# Designing a minibinder for a GUN4 domain protein

The target is a GUN4 domain protein from Cyanophyceae.

Target sequence: MSDMRSPSLDATAATSNDAAIDPPNSSISEAQANQRAILALIEQLGAPKETTQAKAISELAGFGEAAIAPLIDFLLRRRNASITPNYLDGKAYQLLLGSSSPQAIEAIATHFPKGVVTCDPAVSLDLELLQNLLARQDYQAADKLTSQKMCVAAGNGASERGWLYFTDVDQIAPVDLAAIDQLWLVYSENKFGFSMQRKLWLGLNKNWDKLWQKIGWKSDGKFTRYPDGFSWDISAPKGHLPLSNQIRGNKTIKAIFSHRLWQD

Starting binder sequence: SEKRLIKLLSIAIKAFKKFEALGGKMTEKEAKKEARKYLIKNGFSKKDYKTADKMFDMLVEASKQGLPVYMVTDGIMEAFEKQ

Modelled complex:
Amino acid sequence: MSDMRSPSLDATAATSNDAAIDPPNSSISEAQANQRAILALIEQLGAPKETTQAKAISELAGFGEAAIAPLIDFLLRRRNASITPNYLDGKAYQLLLGSSSPQAIEAIATHFPKGVVTCDPAVSLDLELLQNLLARQDYQAADKLTSQKMCVAAGNGASERGWLYFTDVDQIAPVDLAAIDQLWLVYSENKFGFSMQRKLWLGLNKNWDKLWQKIGWKSDGKFTRYPDGFSWDISAPKGHLPLSNQIRGNKTIKAIFSHRLWQD
Amino acid sequence: SEKRLIKLLSIAIKAFKKFEALGGKMTEKEAKKEARKYLIKNGFSKKDYKTADKMFDMLVEASKQGLPVYMVTDGIMEAFEKQ
Repeated sequence: MSDMRSPSLDATAATSNDAAIDPPNSSISEAQANQRAILALIEQLGAPKETTQAKAISELAGFGEAAIAPLIDFLLRRRNASITPNYLDGKAYQLLLGSSSPQAIEAIATHFPKGVVTCDPAVSLDLELLQNLLARQDYQAADKLTSQKMCVAAGNGASERGWLYFTDVDQIAPVDLAAIDQLWLVYSENKFGFSMQRKLWLGLNKNWDKLWQKIGWKSDGKFTRYPDGFSWDISAPKGHLPLSNQIRGNKTIKAIFSHRLWQD
Repeated sequence: SEKRLIKLLSIAIKAFKKFEALGGKMTEKEAKKEARKYLIKNGFSKKDYKTADKMFDMLVEASKQGLPVYMVTDGIMEAFEKQ
């Protein structure tokens, strides 16, 4: 049963005012067109194709407060159906998180205080801060924290050193690497994460120089300069983040792409 | 050995981070001397000083290019593993 019981509350207010002065037919027509557009987008949130759902979420952002309840409902329905969170959940959550709406603030506090992803209990890492940074689109801080969490996951040696050597990568449990990758994908419209970088690398026949150029780590024969040369927002090319050892070596990133998690 | 080189690089990184944090109050020469104290504490000897100095110099060069330590460790290790 649909809960479309609140479809046109604004229409009655506009009709009440048209006895006064303004051109009420024009205002009523715009309100009806907006309501119809929102209802169409809500229907598209239930579409079978993720690209249709993603477009609907993006277009709902243009409707301000009217988008808040549909986005909350979208997240709750998916959680109640035990759907694994993906970039649709992340985008909807980011729109709510960026809103000043009291309704969005209350829904986040009540239903999603730690974000949309609940990590597998087998994950050994504390990823709450990483999820928060990614949800807020603080990708530079998230990148730095990812490097640190990879070291923790790799064990005492890497953790004490504060940097990851390629022979440490095999020590990272598949469930830990998968959790980090999921968070990056979820909160980046599927554009960022080790799995996206690996997908691009494979599609380029494992050519490192083409990969560096494709993901924006190299341009015009020069490696991109940290930090200001990198793009720390969603406009970055697919695979741009997270960063890893790429200057004068590729052994660590190759070990990540060859991890048993990916089951080649 | 690879395990030995990892320890040397970790010491060079420690010295480099102190050098960066002091922002000109410590010279590169002073930072290398500080690294030698860590080398001695970790069972290294004077024959390791040249390797540690070269690793430190590579870290300084990477920093001038705007590269954080975690982005260059593979390249530094590779330069000495082939020796």

All structures here are computer models, and every effect on binding is predicted from them rather than measured.

## Helix 4 and its neighbours

Q: What does Tyr70Phe, in the binder's helix 4, do to the starting design?

A: Computed binding stays about level. The tyrosine hydrogen-bonds to target Asp143 and touches Ser147. Lacking the hydroxyl, phenylalanine lies against target Tyr226 and Leu243 instead, so a nonpolar contact may be making up for a polar one. The starting sequence remains the working design.

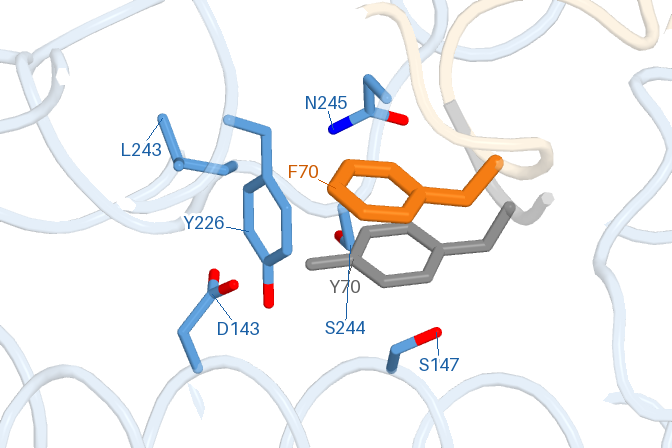
Tyr70Phe near target Asp143, Ser147, Tyr226 and Leu243, with the old side chain gray, the new one orange and target residues blue. Here and below, any dashes link polar atoms that lie close in one sampled model; the text follows the consensus of the predictions, so the two can differ.

Q: How does Thr73Glu + Asp74Glu, also in helix 4, fare?

A: It ranks far worse and is dropped. Binder Thr73 touches target Trp163 and hydrogen-bonds to Asn245, while binder Asp74 bonds to target Asn245, Thr252 and the Lys251 backbone. Longer, charged side chains may not fit here, but the mutant has no reliable modelled pose to check.

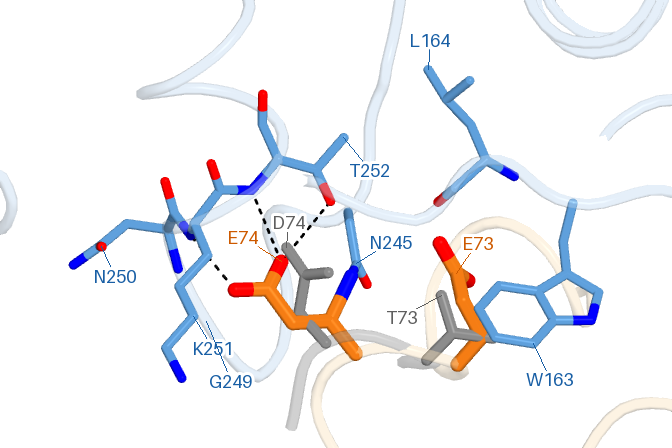
Thr73Glu + Asp74Glu near target Trp163, Asn245, Lys251 and Thr252.

Q: What happens with Ile6Leu in helix 1?

A: Predicted affinity decreases, so isoleucine stays. It rests against target Arg161, Trp163 and Tyr165. Leucine is equally large but branches farther from the backbone, which suggests that shape matters, although this mutant cannot be placed with confidence.

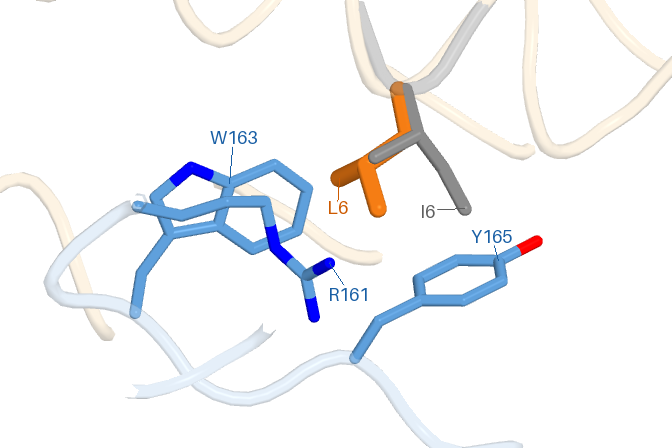
Ile6Leu, laid onto the earlier design's pose, beside target Arg161, Trp163 and Tyr165.

Q: What about Tyr70Phe + Asp74Thr + Glu78Asp, all in helix 4?

A: Computed binding goes down sharply, and the mutant is set aside. Its pose is uncertain. Tyr70Phe is neutral alone and binder Glu78 only grazes target Arg248 and Gly249, so suspicion falls on the more engaged position 74, without proof.

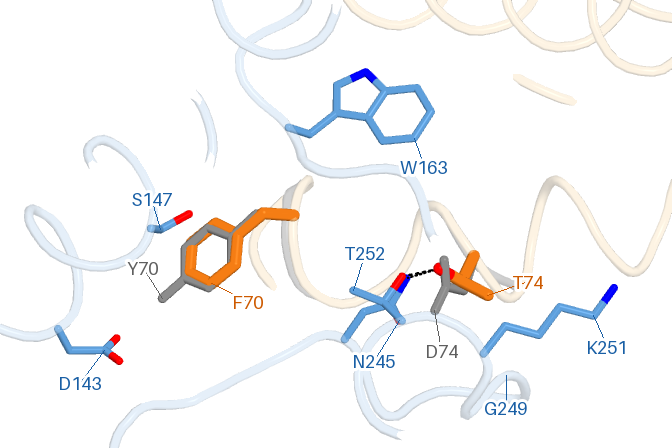
Asp74Thr and Tyr70Phe near target Asp143, Asn245, Lys251 and Thr252.

Q: And Tyr70Phe + Asp74Ser + Glu78Met?

A: This mutant comes out far behind in the prediction and is discarded, with no dependable pose. Serine may be a poor substitute for aspartate's hydrogen bonds around target Thr252, but its effect cannot be separated from the accompanying replacements.

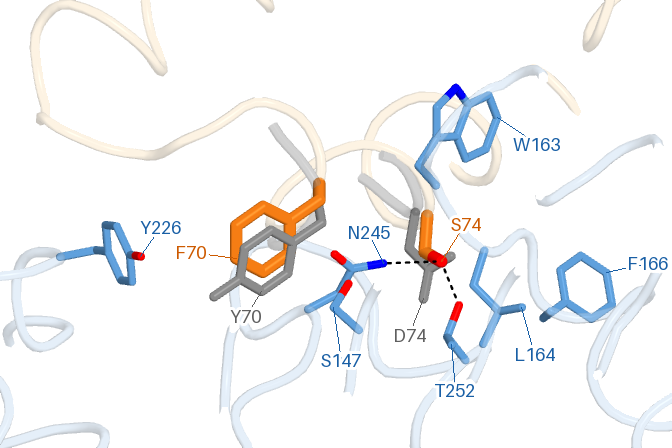
Asp74Ser and Tyr70Phe near target Tyr226, Asn245 and Thr252.

Q: What follows from Glu34Leu + Tyr70Pro + Glu78Asp, spanning helices 2 and 4?

A: The set is predicted to diminish binding greatly and is not kept. Binder Glu34 has no lasting target contact, and Glu78 very little. Proline removes the ring and hydroxyl that meet target Asp143 and Ser147 and restricts the backbone. That is a plausible cause, though no trustworthy pose confirms it.

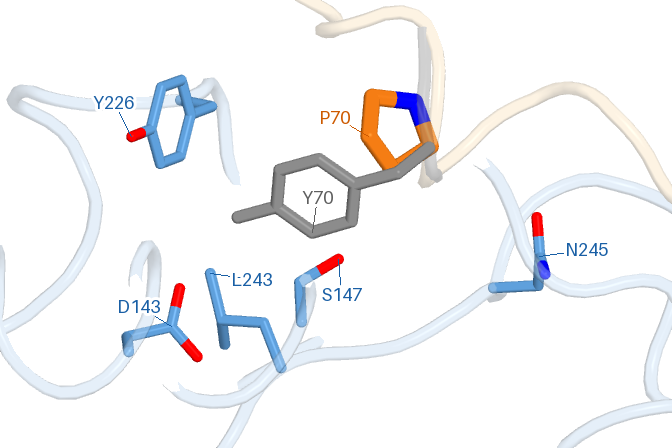
Tyr70Pro near target Asp143, Ser147, Tyr226 and Leu243.

Q: How does Ile13Pro + Lys64Arg + Asp74Glu, in helices 1, 3 and 4, compare?

A: It ranks far worse and is rejected. Binder Ile13 touches target Trp163, and Lys64 makes a backbone hydrogen bond to target Arg225. Proline could disrupt helix 1, while glutamate could overreach Asp74's partners. The pose is too uncertain to tell.

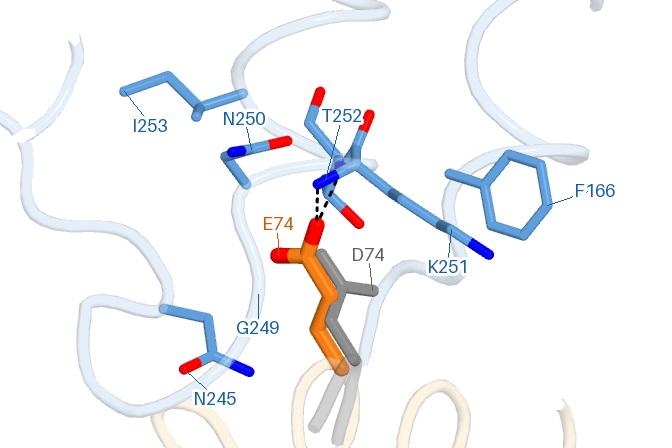
Asp74Glu near target Asn245, Gly249, Lys251 and Thr252.

Q: What does Gly23Lys + Met71Phe + Thr73Val, in a loop and helix 4, do?

A: Predicted affinity decreases steeply, leaving the working design unchanged. Binder Gly23 makes no steady target contact, but Met71 nestles among target Tyr226, Phe230, Leu243 and Gln246. A rigid ring may fit there less well, and valine lacks Thr73's hydroxyl. With no convincing pose, these remain guesses.

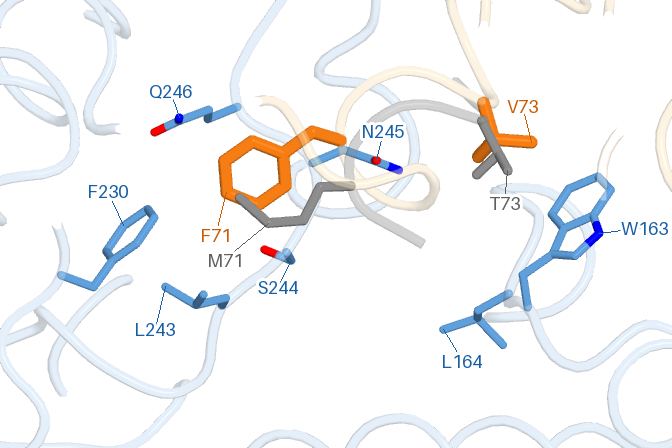
Met71Phe and Thr73Val near target Trp163, Phe230, Leu243 and Asn245.

## Contacts around target Trp163 and Leu243

Q: What is the result of Ser10Thr + Tyr38Glu + Tyr70Phe, in helices 1, 2 and 4?

A: Computed binding goes up, and this becomes the working design. Binder Thr10 keeps serine's contact with target Arg161 and adds a hydrogen bond to Trp163. Binder Phe70 leaves target Asp143 for Tyr226, Leu243 and Ser244, and its backbone bonds to that of Asn245. Position 38 has no steady target contact in either form. Since Tyr70Phe alone is neutral, the other replacements probably contribute, but neither is isolated.

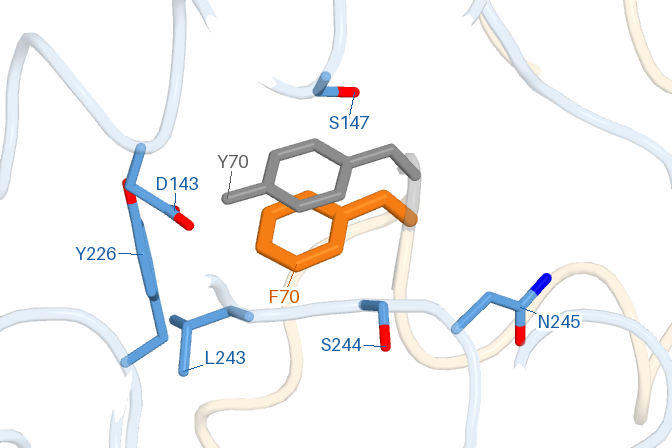
Tyr70Phe near target Asp143, Tyr226, Leu243, Ser244 and Asn245.

Q: Starting from there, how does Leu9Ile + Met71Phe, in helices 1 and 4, do?

A: It comes out behind in the prediction and is dropped. Binder position 9 still touches target Trp163. Phe71 keeps methionine's contacts with target Phe230, Leu243 and Ile247 and adds Ser244. The contacts do not explain the loss, which either replacement could cause.

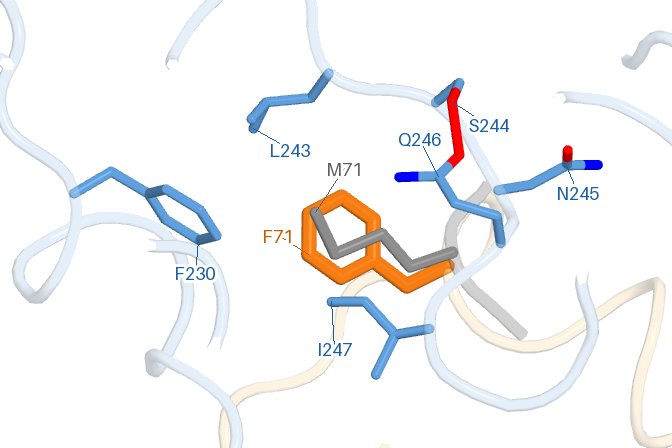
Met71Phe among target Phe230, Leu243, Ser244 and Ile247.

Q: What does Ile13Val in helix 1 change?

A: The mutant ranks worse, so Ile13 stays. Valine still reaches target Trp163, but binder Ile6 and Thr10 lose their contacts with that residue, and binder Glu2 loses its hydrogen bond to target Tyr165. Despite new contacts with target Phe166 and Lys251, the shorter side chain seems to seat helix 1 less well.

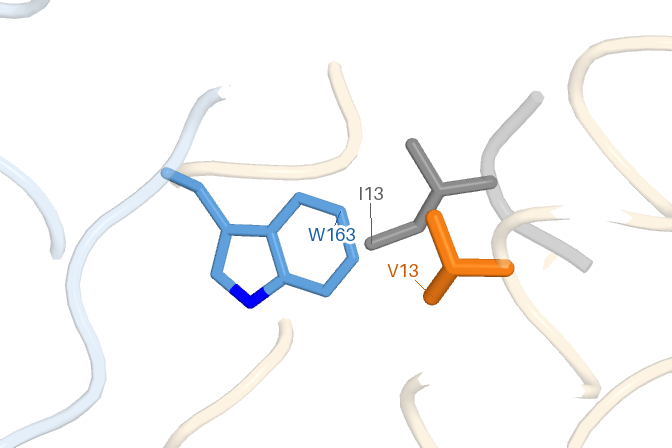
Ile13Val beside target Trp163.

Q: What about Thr73Val alone?

A: Predicted affinity decreases, and threonine is retained. Both side chains touch target Trp163, but in the mutant binder Met77 no longer does. Exchanging a hydroxyl for a methyl may nudge helix 4. That hydroxyl can also bond to target Asn245, as in the starting model, although the working design does not show this bond.

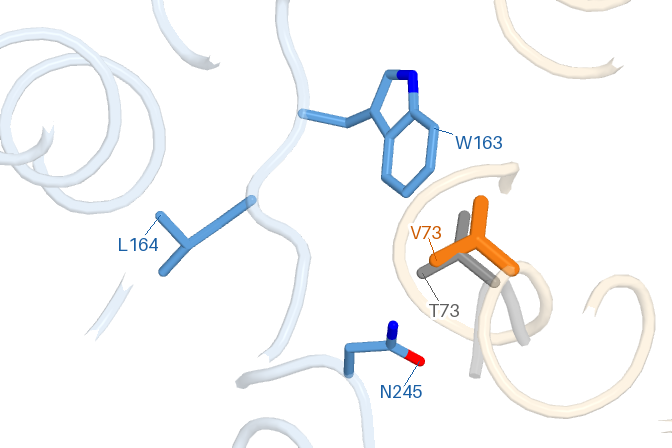
Thr73Val near target Trp163, Leu164 and Asn245.

Q: How does Lys64Arg + Met77Leu, in helices 3 and 4, turn out?

A: Computed binding goes down, and neither replacement is kept. Binder Arg64 preserves the backbone bond to target Arg225, and Leu77 still meets target Trp163 and Tyr165. However, binder Thr10 loses its bond to Trp163, and Phe70 parts from target Ser244. Branched leucine may shift the fit, but Arg64 could also be responsible.

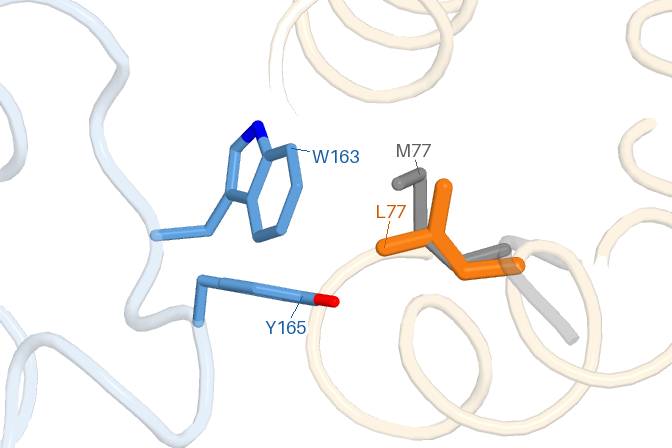
Met77Leu beside target Trp163 and Tyr165.

## The binder's body and the interface edges

Q: What do Phe19Arg + Phe44Leu, in helix 1 and a loop, do together?

A: The pair is predicted to boost binding and joins the working design. Neither position makes steady contact with the target before or after, so the interface offers no explanation. An effect on the binder's own fold is possible.

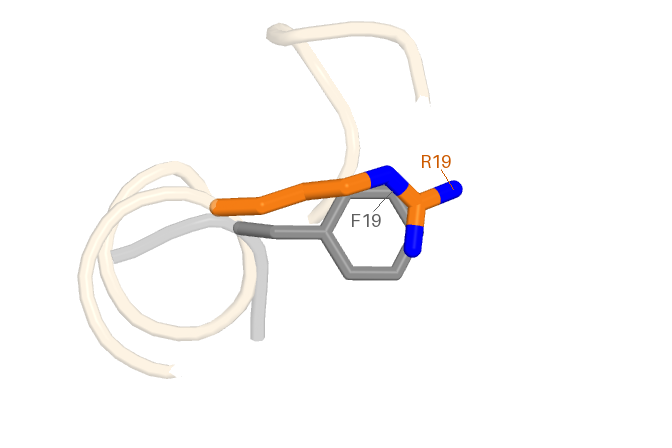
Phe19Arg, with no target residue close enough to be drawn.

Q: What happens with Glu2Met + Lys64Thr + Asp74Gly, in helices 1, 3 and 4?

A: The mutant ranks about the same and is not adopted. Binder Met2 touches target Tyr165 without glutamate's hydrogen bond, and Thr64 only brushes target Arg225. Gly74 gives up aspartate's bonds to target Lys251 and Thr252.

New bonds may compensate: the backbones of binder Gly74 and Met71 pair with those of target Asn245 and Gln246, respectively, and binder Glu78 bonds to the target's Asn250 backbone. Asp74 is thus dispensable in this combination, perhaps because tiny glycine lets the helix settle differently.

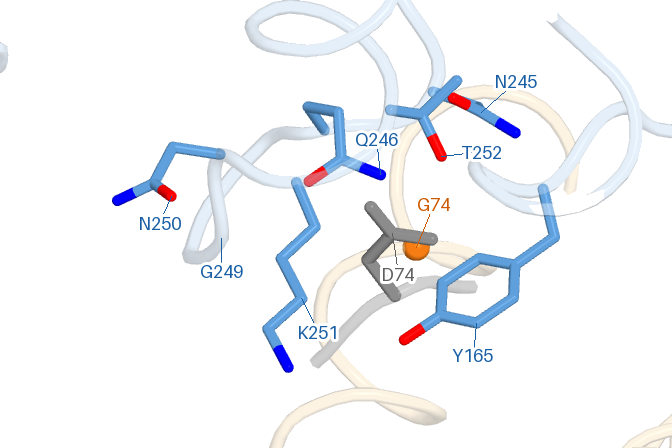
Asp74Gly near target Asn245, Gln246, Lys251 and Thr252.

## The loop before helix 4

Q: What does Leu67Tyr, in this binder loop, do?

A: Predicted affinity increases greatly, and the mutant becomes the working design. Leucine only skims target Phe223, Thr224, Ile247 and Arg248. Tyrosine lies against Phe223 and Ile247 and hydrogen-bonds to the Phe223 backbone. Nearby, binder Val72 gains contact with target Ile247 and Met71 gains a backbone bond to target Gln246, though binder Gln65 loses a bond to target Arg248. A ring with a polar tip appears to fill this site and anchor the loop.

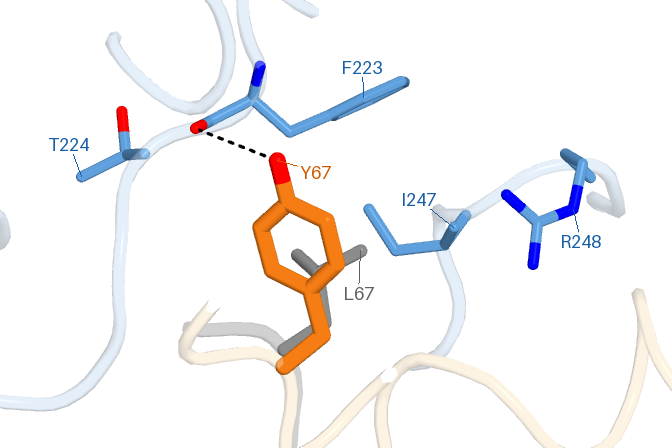
Leu67Tyr among target Phe223, Thr224, Ile247 and Arg248.

Q: How does Thr10Ser + Tyr67Leu compare?

A: It falls far behind in the prediction, so both residues stay as they are. Binder Ser10 keeps the bond to target Trp163 but loses contact with Arg161. Binder Leu67 touches target Arg248 in place of Phe223 and Ile247. Given tyrosine's effect alone, its removal probably accounts for much of the drop.

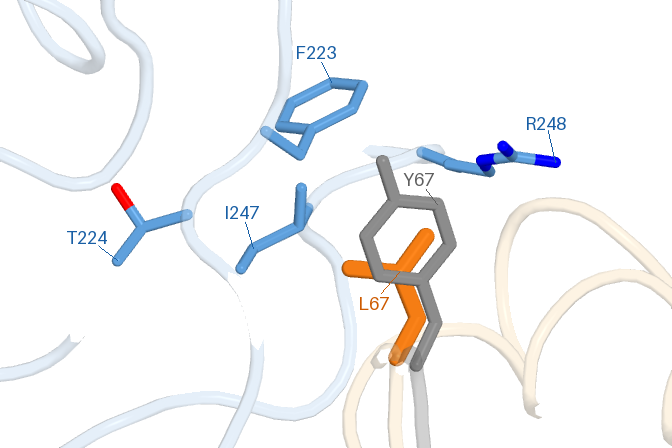
Tyr67Leu among target Phe223, Thr224, Ile247 and Arg248.

## The resulting design

The best design overall carries Ser10Thr + Phe19Arg + Tyr38Glu + Phe44Leu + Leu67Tyr + Tyr70Phe. It ranks far better than the start, and its interface is modelled with confidence.

Final binder sequence: SEKRLIKLLTIAIKAFKKREALGGKMTEKEAKKEARKELIKNGLSKKDYKTADKMFDMLVEASKQGYPVFMVTDGIMEAFEKQ

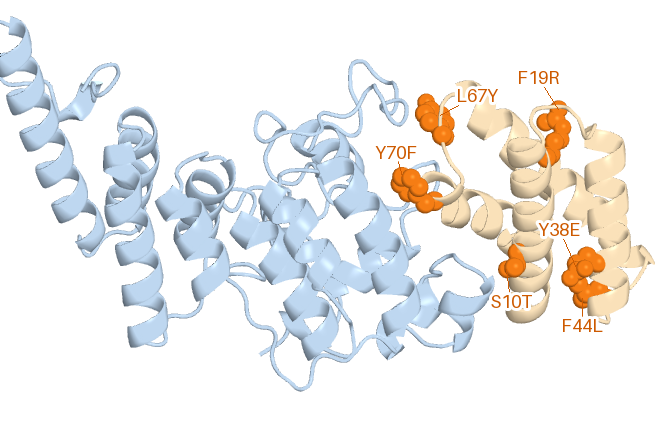
The whole final complex, with the target pale blue, the binder pale orange and side chains that differ from the start as orange spheres.

## What this target wants from a binder

The predictions most clearly favor tyrosine at binder position 67, against target Phe223 and Ile247. Next to it, Pro68, Phe70 and flexible Met71 cover the target's patch of Tyr226, Phe230, Leu243 and Ile247, although tyrosine does about as well at 70.

Around target Trp163 and Tyr165, the predictions favor closely fitted nonpolar side chains: binder Ile6, Leu9, Ile13 and Met77, joined by the small hydroxyl-bearing Thr10 and Thr73. Binder Asp74 supplies hydrogen bonds around target Asn245 and Thr252, though glycine is tolerated in one combination. At the edge, binder Glu2 and Glu81 bond to target Tyr165, and Glu81 forms a salt bridge with target Lys251.

The predictions argue against leucine at binder positions 6 and 67, and valine at 13 and 73. Proline at 13 or 70, isoleucine at 9, arginine at 64, phenylalanine at 71, leucine at 77, and glutamate, serine or threonine at 74 also warrant caution, though they appear only in combined mutants.